Designing a minibinder against a bacterial cold-shock protein

The target is a bacterial cold-shock protein, from a family that binds single-stranded nucleic acids. The site is a face of beta strands, together with nearby loops and a short helical turn. The binder is a helical protein of 91 residues.

Target sequence: MPAGTVKWFNDAKGYGFISQEGGDDVFVHFSAIQSDGFKSLQEGESVDFEIQQGPKGLQAANVVKTGGSSPSPSADSDLGDDSGESEEE

Starting binder: SPAEERRRRRELREARRLARRKLRERVGEDLEDEEAVINRMIKRFKFITQTPEIAREMKKDGVTNEEIIDDLVEMAAKEVERRRARRAAQQ

All structures and binding effects here are computed, not measured, and may be mistaken. Each design is made from the running best and compared with it, and edits carry forward only where stated.

1. What does D to Y at position 71, in binder helix 4, do? Result: The calculation strongly disfavors it. D71 touches target W8, hydrogen-bonds to target N10 and Y15, and forms a salt bridge with target K13. The variant cannot be placed reliably, probably because a bulky, uncharged ring disrupts this polar network.

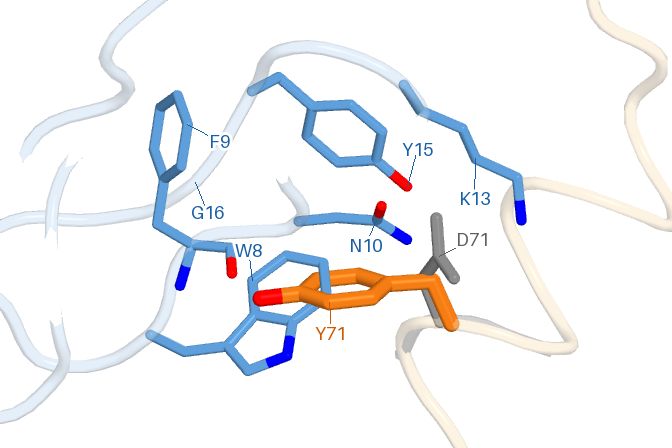
D to Y at position 71, overlaid on the earlier pose near target W8, N10, K13 and Y15, with the old side chain gray, the new one orange and the target blue. These views use one predicted model apiece and draw its polar contacts as dashes; some don't hold up in repeat predictions, and the text doesn't count them.

2. How does K to E at position 43, in helix 2, fare? Result: It is predicted to be neutral. K43 only grazes target D24, and E43 makes no lasting contact, so there seems to be little to lose here.

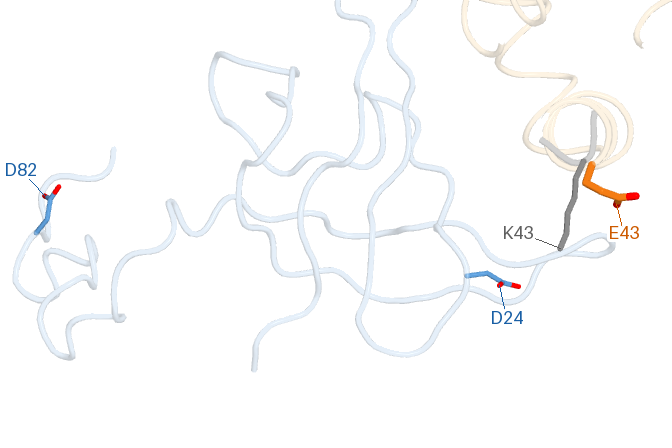
K to E at position 43, with target D24 and D82.

3. What follows from R to I at position 44, in helix 2? Result: The edit is predicted to be deleterious. R44 lies against target F17 and pairs its charge with target D25. Isoleucine cannot form that salt bridge, which may be why the variant has no dependable placement.

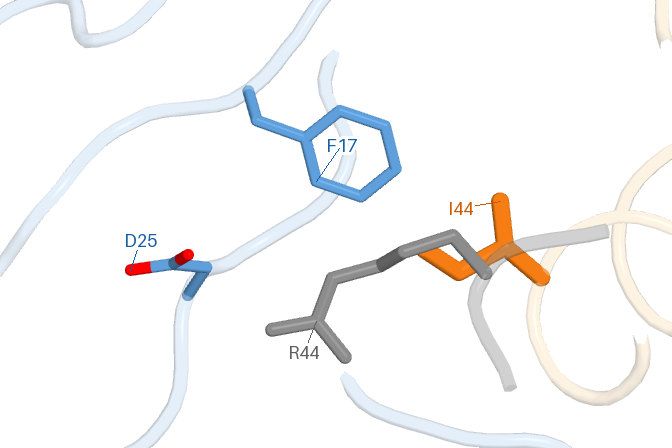
R to I at position 44, with target F17 and D25.

4. What about F to L at position 47 with Q to N at position 50, both in helix 2? Result: The calculation shows no real preference. L47 keeps the ring's contacts with target F27 and G57 but gives up K56 and L58. N50 meets target K56, as Q50 does.

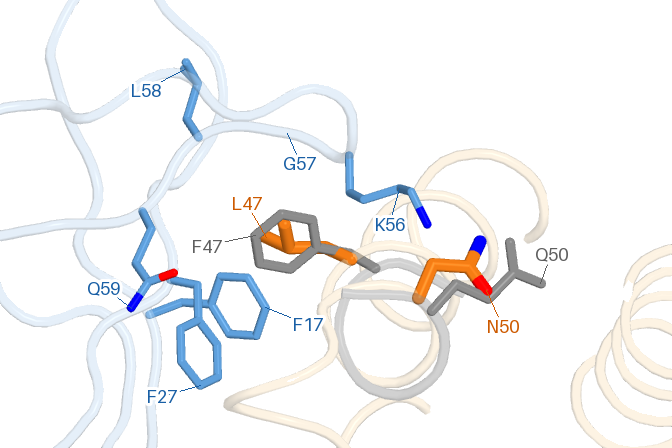
F to L at position 47 and Q to N at position 50, with target F27, K56, G57 and L58.

5. How do R to E at position 40 and R to K at position 44, in helix 2, fare? Result: The pair is favored by the calculation and joins the running best. Neither residue at 40 holds a target contact. K44 preserves the contact with target F17 and the salt bridge to D25, though it sits near the positive target K7. These contacts do not explain the gain, and neither edit is isolated.

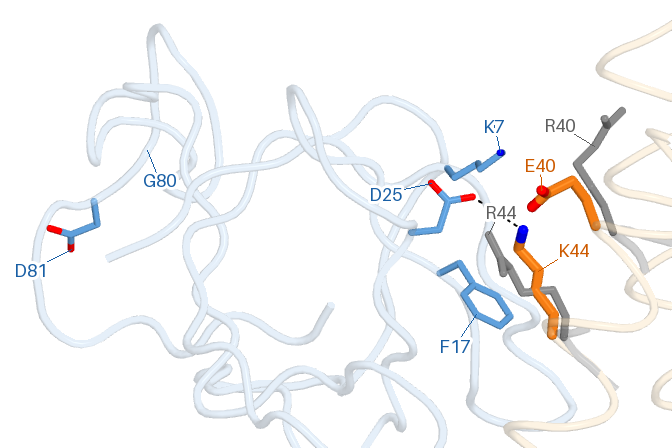
R to K at position 44 and R to E at position 40, with target K7, F17 and D25.

6. What does F to L at position 47 do by itself? Result: It is predicted to be beneficial and is carried forward. F47 touches target F27 and the stretch from K56 to Q59, whereas L47 meets F17, K56 and G57. Binder Q50 gains a hydrogen bond to target K56. The smaller side chain may fit better, although design 4, with different neighbors, shows no gain.

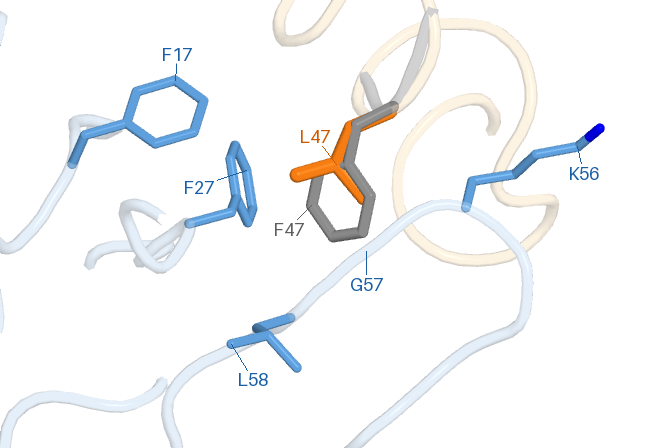
F to L at position 47, with the old binder overlaid on the new pose beside target F17, F27, K56 and G57.

7. What is the effect of I to E at position 54, in helix 3? Result: The calculation disfavors it. I54 rests against target F27 and Q59, while E54 touches target H29 instead. Binder Q50 also loses its hydrogen bond to target K56. A charged group is probably a poor cover for the nonpolar F27 ring.

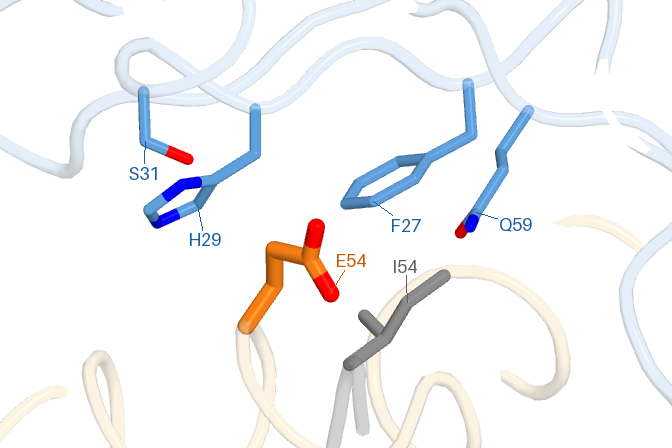
I to E at position 54, with target F27, H29 and Q59.

8. Does R to E at position 83, in helix 4, matter? Result: The predicted effect is neutral. Neither side chain engages the target consistently, which likely explains why the charge reversal is tolerated.

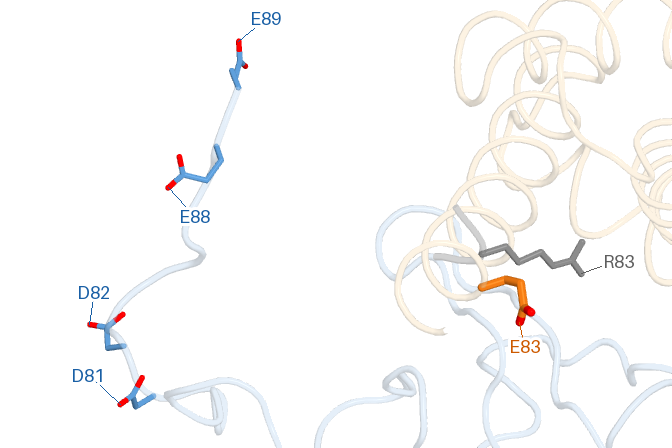
R to E at position 83, with target D81, D82, E88 and E89.

9. What comes of I to T at position 54 with M to F at position 75, in helix 4? Result: Together they are predicted to be neutral. T54 retains target F27 but not Q59. F75 lies against target K7 and W8 just as methionine does, suggesting room for either nonpolar side chain.

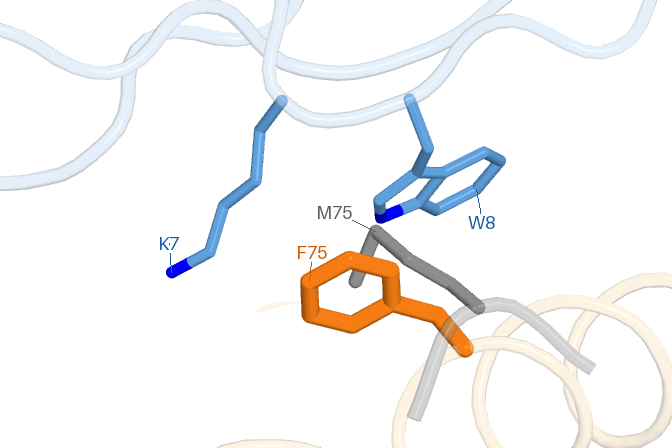
M to F at position 75, with target K7 and W8.

10. How do R to I at position 83 and R to E at position 87, in helix 4, compare? Result: They are neither favored nor disfavored by the calculation. Both positions lack stable target contacts before and after. Binder R82 loses its salt bridge to target E43 and binder M75 reaches target F17, with no evident net effect.

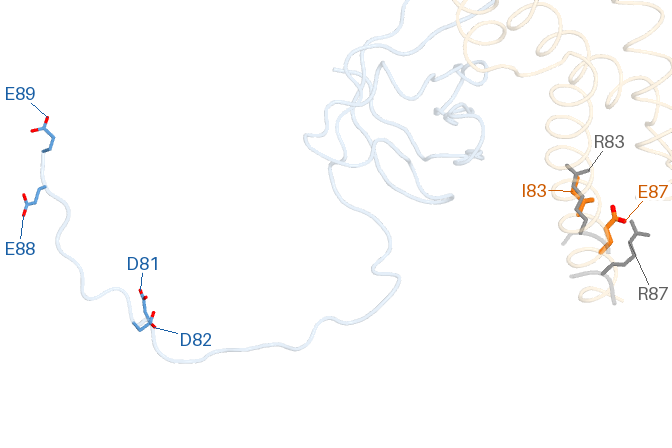
R to I at position 83 and R to E at position 87, with target D81, D82, E88 and E89.

11. What happens with K to R at position 43 and I to T at position 54? Result: The combination is predicted to be deleterious. In the running best, K43 now forms a salt bridge with target D24, which R43 merely brushes. T54 keeps target F27 and trades Q59 for H29. Since design 9 tolerates T54, the lost bridge is a plausible cause, but neither edit is tested alone.

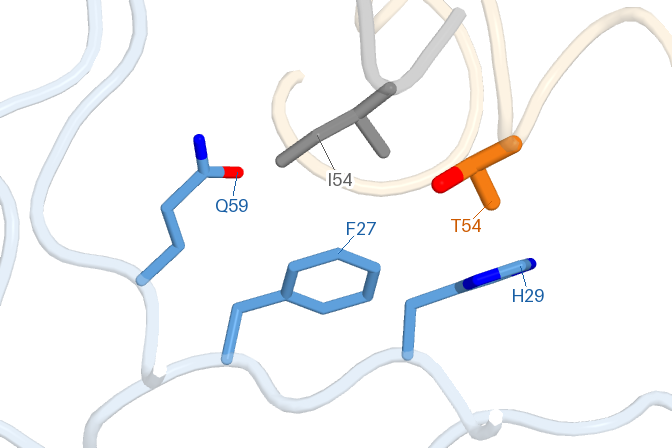
I to T at position 54, with target F27, H29 and Q59.

12. What do T to D at position 51, E to Q at position 57 and E to M at position 79 do together? Result: The calculation favors them, and all three enter the running best. In the loop after helix 2, T51 hardly reaches the target, whereas D51 nestles against target P55 and K56 and hydrogen-bonds to the K56 backbone. Q57, in helix 3, meets target H29 more fully than glutamate does. M79, in helix 4, loses a faint contact with target K7. The loop bond may help, but no single edit can be credited.

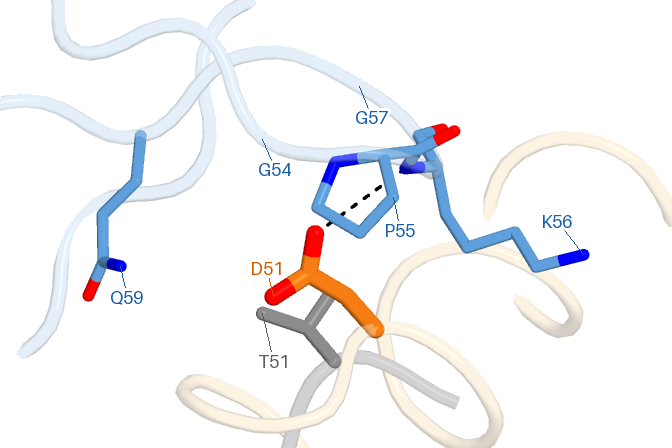
T to D at position 51, with target P55, K56, G57 and Q59.

13. What about D to V at position 51, D to N at position 61 and M to Q at position 79? Result: This design is predicted to be strongly deleterious. V51 still touches target K56 but loses P55 and the backbone hydrogen bond, which valine's side chain cannot make. N61, in helix 3, keeps a hydrogen bond to target H29 and adds one to the target K13 backbone. Q79 skims target K7. Position 51 is the likeliest cause, though it is not isolated.

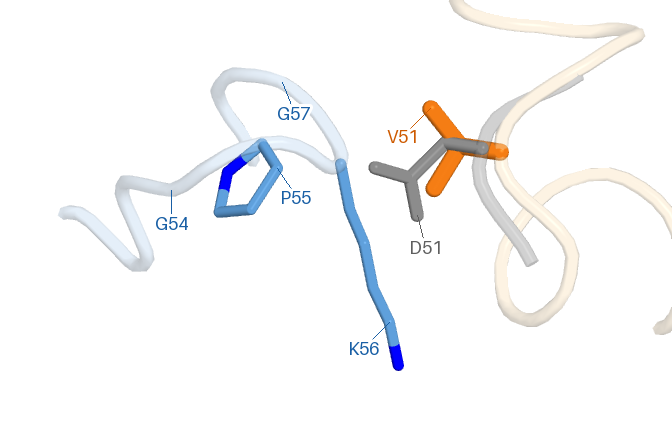
D to V at position 51, with target P55, K56 and G57.

14. How does Q to L at position 50 fare? Result: It is disfavored by the calculation. Both side chains contact target K56, but with leucine, binder D51 loses its bond to the K56 backbone and binder M58 leaves target F27. A polar residue here may help the adjoining loop sit properly.

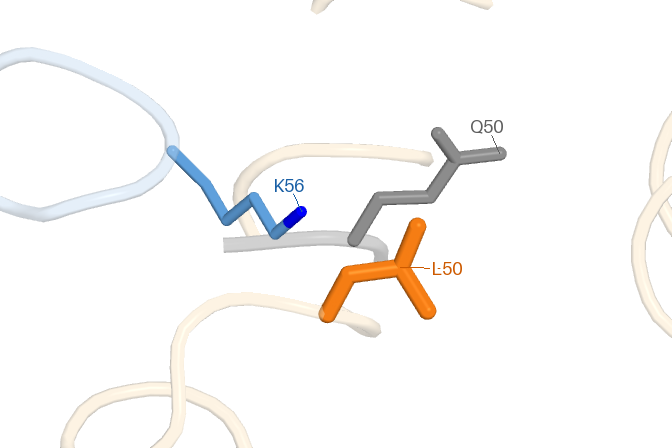
Q to L at position 50, with target K56.

15. What follows from K to F at position 43, K to T at position 44 and D to S at position 51? Result: The calculation disfavors the set by a wide margin. The salt bridges to target D24 and D25 disappear, although T44 still touches target F17. S51 lacks the backbone bond and only grazes target K56 and G57. Any of these losses could contribute.

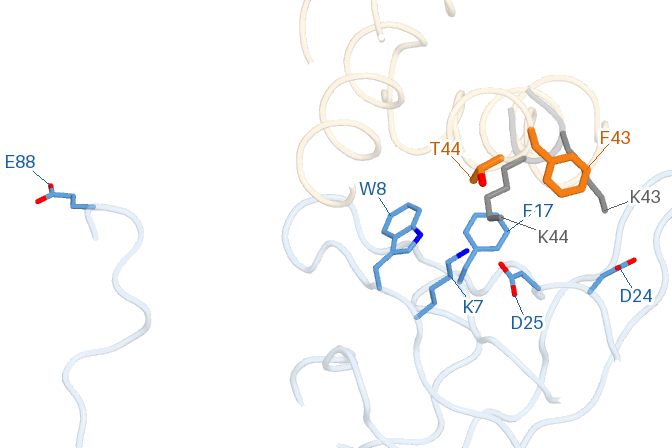
K to T at position 44 and K to F at position 43, with target F17, D24 and D25.

16. What is the effect of I to G at position 54, D to E at position 61 and R to A at position 83? Result: A large deleterious effect is predicted. G54 gives up target F27 and Q59, and glycine also tends to destabilize helices. E61 loses the hydrogen bond to target H29 and just reaches F30, while binder D51 loses its bond to the target backbone. Position 83 remains out of contact, so the helix 3 edits are the likelier causes.

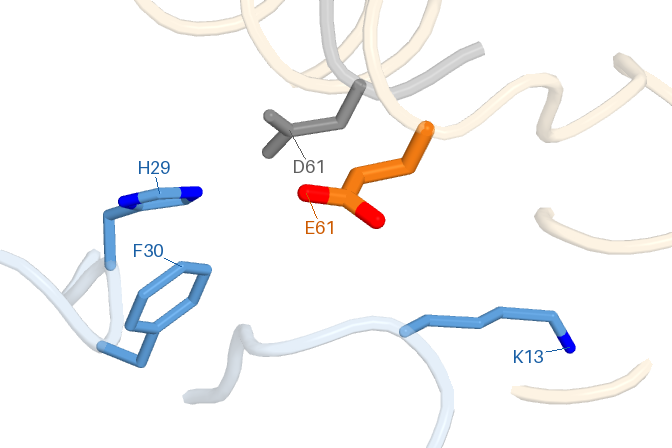
D to E at position 61, with target K13, H29 and F30.

17. What does K to E at position 46, in helix 2, do? Result: The edit is predicted to be beneficial and joins the running best. K46 puts a positive charge near target K56, whereas E46 lies against that lysine and forms a salt bridge. Turning repulsion into attraction probably accounts for the gain.

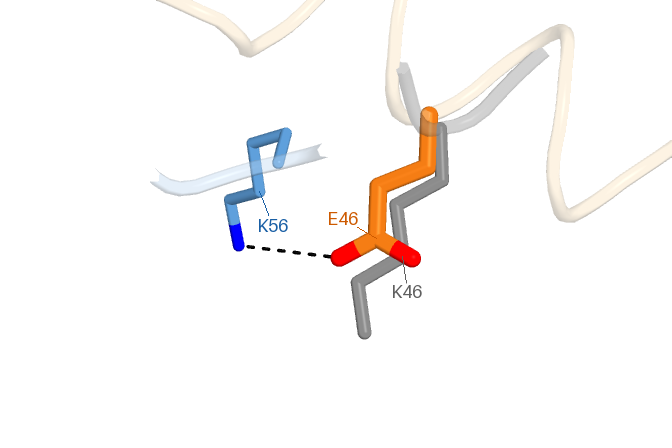
K to E at position 46, with target K56.

18. Does D to E at position 33, in a binder loop, matter? Result: It is predicted to be neutral. Neither residue has a persistent target contact, and the charge stays the same.

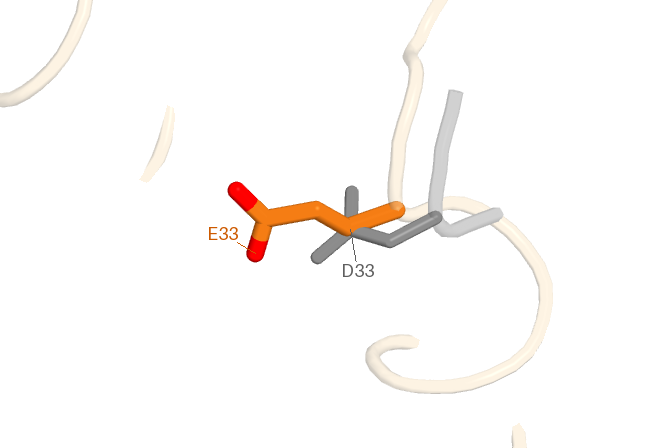
D to E at position 33, with no target residue near enough to draw.

The best overall is design 17, strongly favored over the start by the calculation and modelled with a confident interface. It carries E40, K44, E46, L47, D51, Q57 and M79.

Final binder: SPAEERRRRRELREARRLARRKLRERVGEDLEDEEAVINEMIKKFELITQDPEIARQMKKDGVTNEEIIDDLVEMAAKMVERRRARRAAQQ

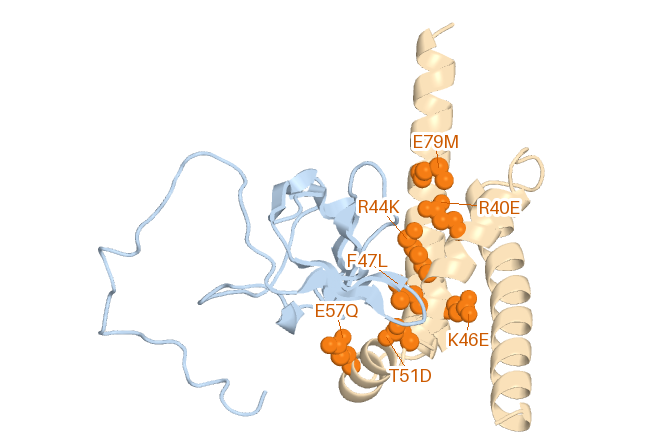
The final complex, with the target pale blue, the binder pale orange and side chains that differ from the start as orange spheres.

The predictions favor a nonpolar center over the target's aromatic face. Binder L47, I48, I54 and M58 together cover target Y15, F17 and F27, while M75 meets W8. Leucine suits position 47, and phenylalanine appears tolerable at 75.

Around that center, they favor matched charges and hydrogen bonds: binder D71 for target N10, K13 and Y15, lysines at 43 and 44 for target D24 and D25, and E46 for target K56. The favored design also has D51 bonding to the target K56 backbone and Q57 and D61 beside target H29, though that evidence comes from combined edits.

The predictions argue against tyrosine at 71, an uncharged residue at 44, glutamate at 54, leucine at 50 and a positive charge at 46. Less certainly, they discourage glycine at 54 and valine or serine at 51. The edits tried at 33, 83 and 87, which lack steady target contacts, appear to matter little.